Designing an antibody Fv against a DUF4440 protein

The target is a DUF4440 domain-containing protein from Chloroflexota: MSADPNIDEIVHRHGKAIVSMDIGQIMTDLMPEAMTKLQQAAGGGAAVQIHSYELLGHTRDGEDEVYDVKYIGPQSFTVRARWRRFGSEWKIADADIIARD

The starting Fv, numbered sequentially along each of VH and VL: VH: EVQLVQSGAEVKKPGSSVKVSCKASGYTFTSNRMHWVRQAPGQGLEWIGEINIENGKTKYNQKFKDRATLTVDKSTSTAYMELSSLRSEDTAVYYCARFVREEGKGPKMVWGQGTLVTVSS VL: DIQMTQSPSSVSASVGDRVTITCKASQSIQPAYAWYQQKPGKSPKLLIYKLFFLKSGVPSRFSDSGSGTDFTLTISSLQPEDFATYFCQQFNPDFSTFGGGTKVEIK

Co-folded model of the target and the binder:
Amino acid sequence: MSADPNIDEIVHRHGKAIVSMDIGQIMTDLMPEAMTKLQQAAGGGAAVQIHSYELLGHTRDGEDEVYDVKYIGPQSFTVRARWRRFGSEWKIADADIIARD
Amino acid sequence: EVQLVQSGAEVKKPGSSVKVSCKASGYTFTSNRMHWVRQAPGQGLEWIGEINIENGKTKYNQKFKDRATLTVDKSTSTAYMELSSLRSEDTAVYYCARFVREEGKGPKMVWGQGTLVTVSS
Amino acid sequence: DIQMTQSPSSVSASVGDRVTITCKASQSIQPAYAWYQQKPGKSPKLLIYKLFFLKSGVPSRFSDSGSGTDFTLTISSLQPEDFATYFCQQFNPDFSTFGGGTKVEIK
């Protein structure tokens, strides 16, 4: 029987999805509220090419797993993503852009 | 580089089924998702669904959910779209498509060459 | 399901003209959309995408805008290579929908 993926694997899957423009996976990972917050934080945004990512830190906060992920490109930025379990799935329940280069 | 090669054109009778193949080749960073899209003659694009090529999970346009089946054979790097209970309005070019990222460039979508399926009595 | 209504269905224009294409979603959409260009006998080509803070670059004559249910593609000065059919697409976690298309023809 397969075990559920651990949250580290799921966070990496999301990071790879961002780099590869796997839109379906990106949207599957994000709750609507988190999508809206990221949209508002982007503020109409310039074109951004992301070519890699780096996990900077991980903090457990109650039932939530909070990851800081740096997305690396011409203009790098760091997202603090709050992952929460919904049944057998992990989704990003909240996200903030916490740094920009 | 990344290429999607589809099976050849098919002529089908109403009520039958068709299975279109889409073979992937080449090395690159690609999404895990294969999309299937169709275009009836002189018409716009219609999304049929997608399949995650790593785990086989599917999502369907509700219009096709009862008639379309998406599968993947990882050993041959081939995705399949089967559409059953064919009707004349299913006459279309069927495409597979996949996001890829080329090194040093932004992402793009690679499309198969298309497979014409003609449903006629 | 979200319906996408694209207008106009066709437009006749000359090189140098400004062309605007509009898509309306039947309900408010997330900022996850794309525009495609398709020439006769060819598969569609991704022209523009916007996925939250991720956005493609485009030639400067192309611009996009949008919020809620309405979004547009504008070609500020039409070039010979821009005569094509254009499609919008919205993305939803469970499905995706295309607009009906806009054929941009030489006058």

All structures and effects described here are predictions from a structural model, plausible but untested by experiment.

1. Q: With the starting Fv as template, what does changing VL Phe53 to Val do? A: It is predicted to be harmful. The ring rests against target Leu38, Ala42 and Phe77, whereas the variant cannot be placed reliably. Short, branched Val may fit this hydrophobic patch poorly.

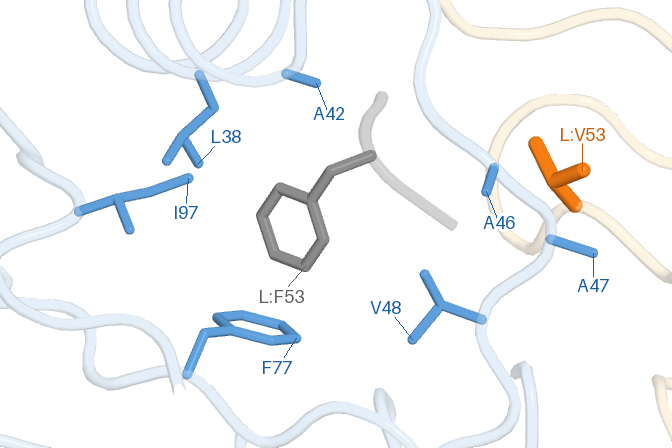
VL Phe53 (gray) to Val (orange), overlaid on the template's pose, with target Leu38, Ala42 and Phe77 in blue. Dashes in these pictures mark polar contacts in a single prediction; the text follows the consensus of the predictions, so the two can differ.

2. Q: What about VL Phe53 to Leu? A: This is predicted to be harmless, and the template stays. Leu keeps target Ala42 and Phe77 and trades Leu38 for Ile97, so a ring seems unnecessary.

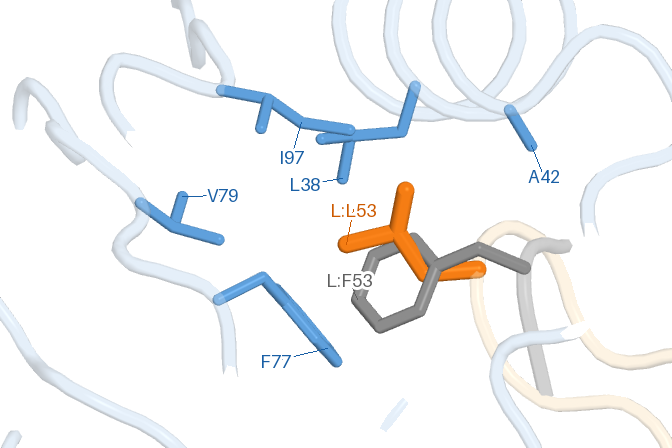
VL Phe53 to Leu, with target Ala42, Phe77 and Ile97.

3. Q: What if VH Glu50 goes to Ile, VL Ala32 to Val and VL Pro93 to Ile? A: Expected affinity is about the same, so none is kept. Both VL positions retain target Met27, with Val adding Ile23 and Ile adding Thr28, for no evident net benefit. VH position 50 has no stable contact either way.

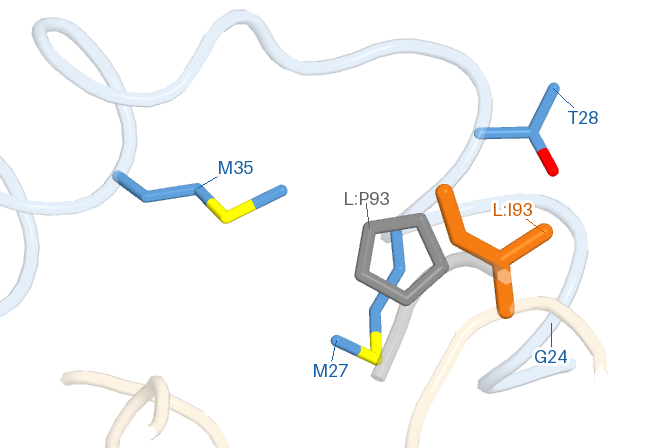
VL Pro93 to Ile, with target Met27 and Thr28.

4. Q: How does VH Lys105 to Gln fare? A: It is predicted to be neutral and is set aside. Lys has no lasting contact, and the variant's new backbone hydrogen bond to target Gln49 apparently adds little.

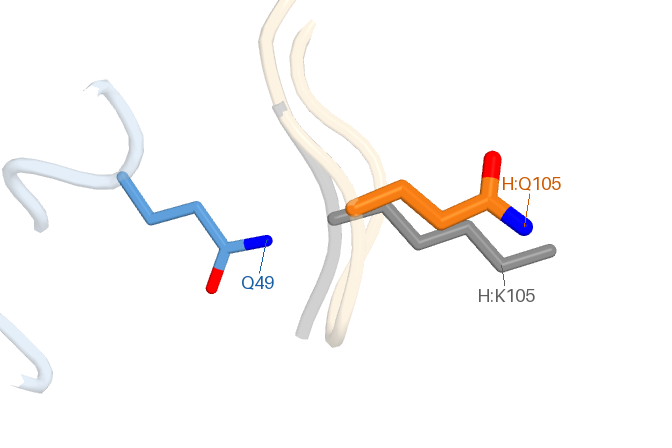
VH Lys105 to Gln, with target Gln49 and the template overlaid on the new pose.

5. Q: What follows from VL Leu54 to Ile? A: Little difference in affinity is expected, and Leu remains. The side chain leaves target Ile18, Val48 and Ile50 for Met21, and VL Lys55 loses its backbone hydrogen bond to target Val48. This part of CDR-L2 appears adaptable.

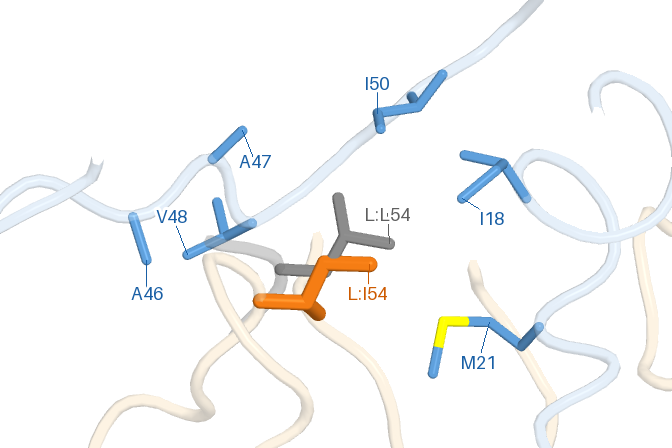
VL Leu54 to Ile, with target Ile18, Met21, Val48 and Ile50.

6. Q: And VL Phe91 to Trp? A: The change is predicted to be harmless but is not adopted. Either ring lies against target Ile23, suggesting room for extra bulk but no reward.

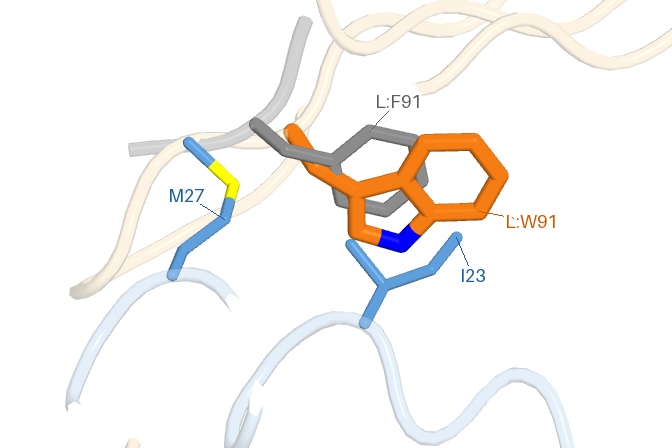
VL Phe91 to Trp, with target Ile23 and Met27.

7. Q: What happens with VH Glu50 to Arg, VH Pro107 to Met and VL Leu51 to Lys? A: They are expected to reduce affinity sharply and are dropped. In the template, Pro touches target Met21 and Leu meets target Ile23 and Ile26; the variant has no dependable placement. Burying Lys among isoleucines could be costly, though no single change can be blamed.

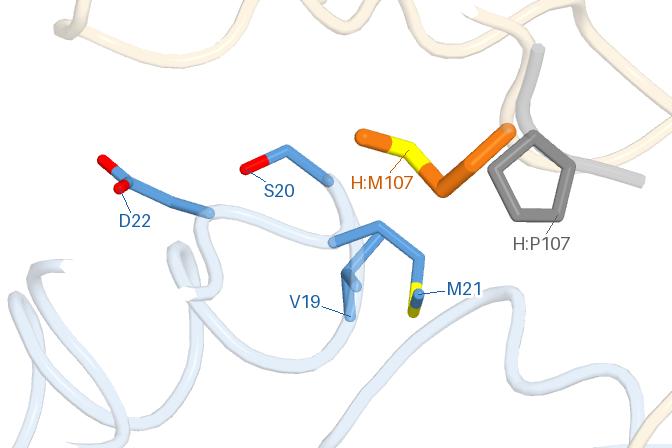
VH Pro107 to Met, overlaid on the template's pose, with target Ser20 and Met21.

8. Q: What about VH Ser31 to Asn, VH Arg33 to His and VL Lys55 to Tyr? A: The set is predicted to be neutral, leaving the template as it is. Asn shifts from target Asp22 to Ser20, and Tyr from target Ala47 and Val48 to Ala46. His still touches target Asp22 without Arg's salt bridge, which may therefore be dispensable.

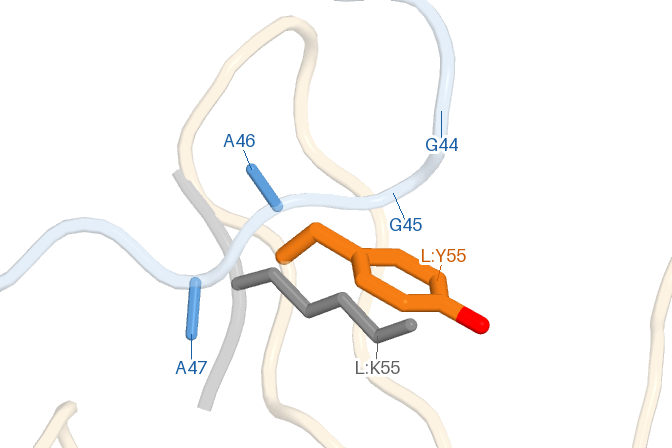
VL Lys55 to Tyr, with target Ala46 and Ala47.

9. Q: What does VH Phe99 to Trp do? A: It is expected to enhance affinity, and this variant becomes the template. Both CDR-H3 rings contact target Met21 and Ile23, but the larger indole may cover them more fully. Elsewhere, VL Phe52 gains target Ile26, and VL Phe53 trades target Ala42 for Ile50.

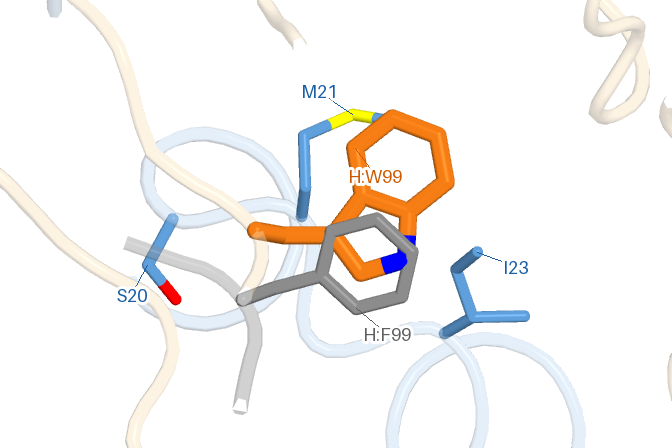
VH Phe99 to Trp, with target Met21 and Ile23.

10. Q: How does VH Asn32 to Tyr fare? A: It is predicted to be helpful and joins the template. Neither residue holds a steady target contact in this comparison. VL Phe53 gains target Ile18, but the contacts offer no clear explanation.

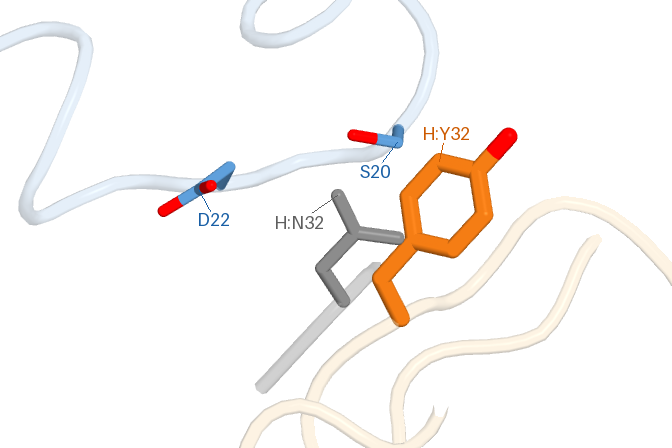
VH Asn32 to Tyr, with target Ser20 and Asp22.

11. Q: What if VH Arg33 goes to Asp, VL Tyr33 to Val and VL Phe52 to Ile? A: A large loss of affinity is expected, so the template stands. Asp puts a like charge beside target Asp22, where Arg forms a salt bridge. Ile exchanges Phe's contacts with target Ile18, Ile26, Leu30 and Met35 for Leu38, and the Fv shifts. Repulsion and lost packing may both contribute; VL position 33 has no stable contact before or after.

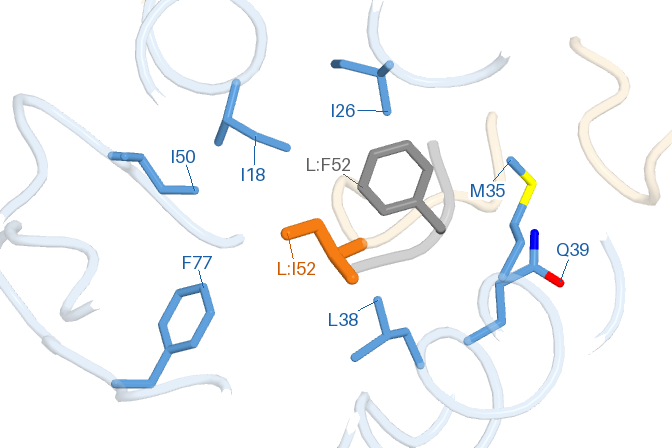
VL Phe52 to Ile, with target Ile18, Ile26, Met35 and Leu38.

12. Q: And VL Pro93 to Leu? A: This is predicted to be very harmful and is discarded. Pro sits against target Met27, while the variant finds no convincing binding position. Since Ile is tolerated within variant 3, the trouble may be Leu's shape in this template more than a strict need for Pro.

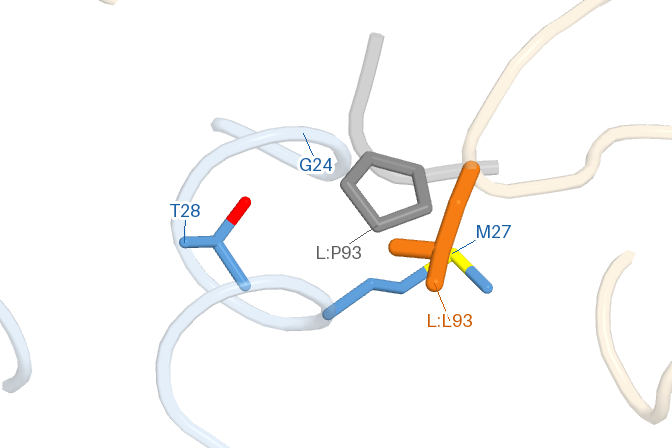
VL Pro93 to Leu, with target Gly24, Met27 and Thr28.

13. Q: What comes of VL Phe53 to Asn, VL Phe91 to Trp and VL Pro93 to Leu? A: Together they are expected to reduce affinity greatly, and the template stays. The original residues touch the target's Phe77 patch, Ile23 and Met27, respectively; the new contacts are uncertain. Leu is the likeliest cause, given variant 12.

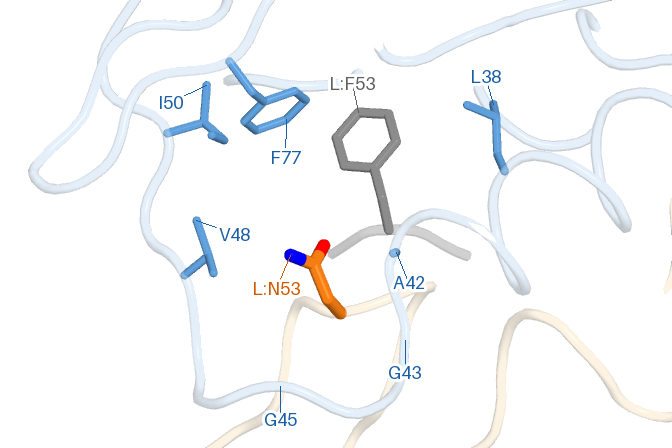
VL Phe53 to Asn, with target Leu38, Ile50 and Phe77.

14. Q: What comes of VH Arg33 to Tyr, VL Phe53 to Asn and VL Phe91 to Trp? A: This combination is predicted to be helpful and becomes the template. Tyr gives up the salt bridge to target Asp22, lying against Gly24 and Gln25 and hydrogen bonding to Thr28. Asn covers less of the hydrophobic patch, but touches target Ala42 and Phe77 and pairs its backbone with that of Val48. Trp keeps target Ile23. The Fv shifts, bringing VH Tyr32 to target Arg13 and Asp22, and VH Asn52 to target Gln25. New hydrogen bonds may outweigh lost packing, but the credit belongs to the set.

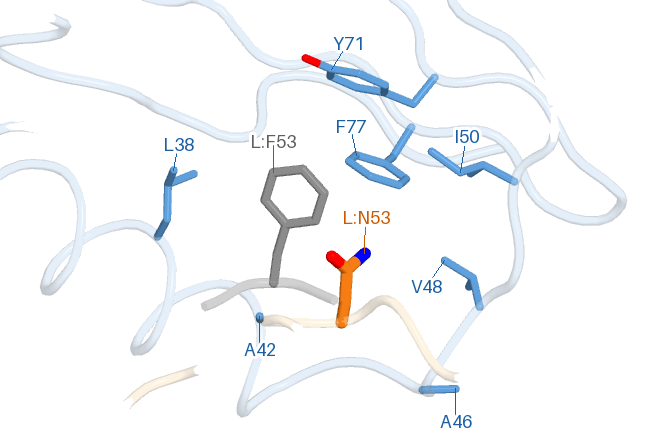
VL Phe53 to Asn, with target Ala42, Val48 and Phe77.

15. Q: What happens with VH Tyr32 to Lys, VH Trp99 to Phe and VL Lys55 to Glu? A: They are predicted to be very harmful and are not kept. The variant cannot be positioned with confidence. Lys might repel target Arg13, which Tyr touches, and Phe lacks the ring NH that likely bonds Trp to the backbone of target Met21. Glu reverses a charge beside target Ala47, with unknown effect.

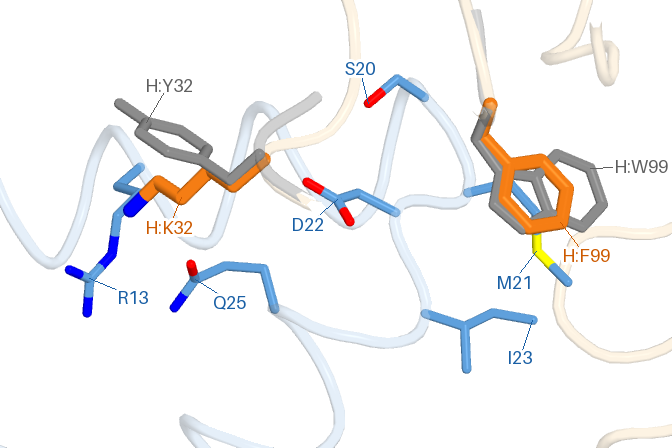
VH Trp99 to Phe and VH Tyr32 to Lys, overlaid on the template's pose, with target Arg13, Met21 and Asp22.

The best design is variant 14, with predicted affinity far above the start. It carries VH Tyr32, Tyr33 and Trp99, plus VL Asn53 and Trp91: VH: EVQLVQSGAEVKKPGSSVKVSCKASGYTFTSYYMHWVRQAPGQGLEWIGEINIENGKTKYNQKFKDRATLTVDKSTSTAYMELSSLRSEDTAVYYCARWVREEGKGPKMVWGQGTLVTVSS VL: DIQMTQSPSSVSASVGDRVTITCKASQSIQPAYAWYQQKPGKSPKLLIYKLFNLKSGVPSRFSDSGSGTDFTLTISSLQPEDFATYFCQQWNPDFSTFGGGTKVEIK

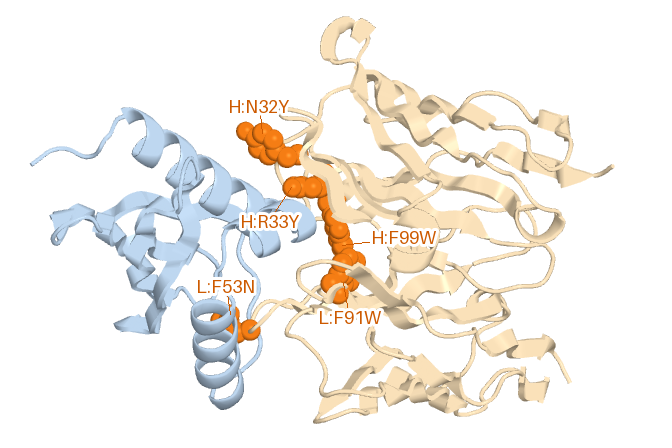
The final complex, with the target pale blue, the Fv pale orange and changed side chains as orange spheres.

The predictions favor hydrophobic cover over target Met21 and Ile23, especially from Trp at VH 99, supported by Leu at VL 51 and Phe or Trp at VL 91. They also favor Tyr at VH 32 and retaining VL Phe52 against target Leu30 and Met35. Near target Phe77, VL 53 accepts Phe or Leu, while Asn does well alongside VH Tyr33 and VL Trp91, with hydrogen bonds reaching target Val48 and Thr28.

They disfavor Val at VL 53 and Leu at VL 93. On the weaker evidence of combined changes, they also argue against Asp at VH 33, Lys at VH 32 and Lys at VL 51, which place charge beside like charge or hydrophobic surface.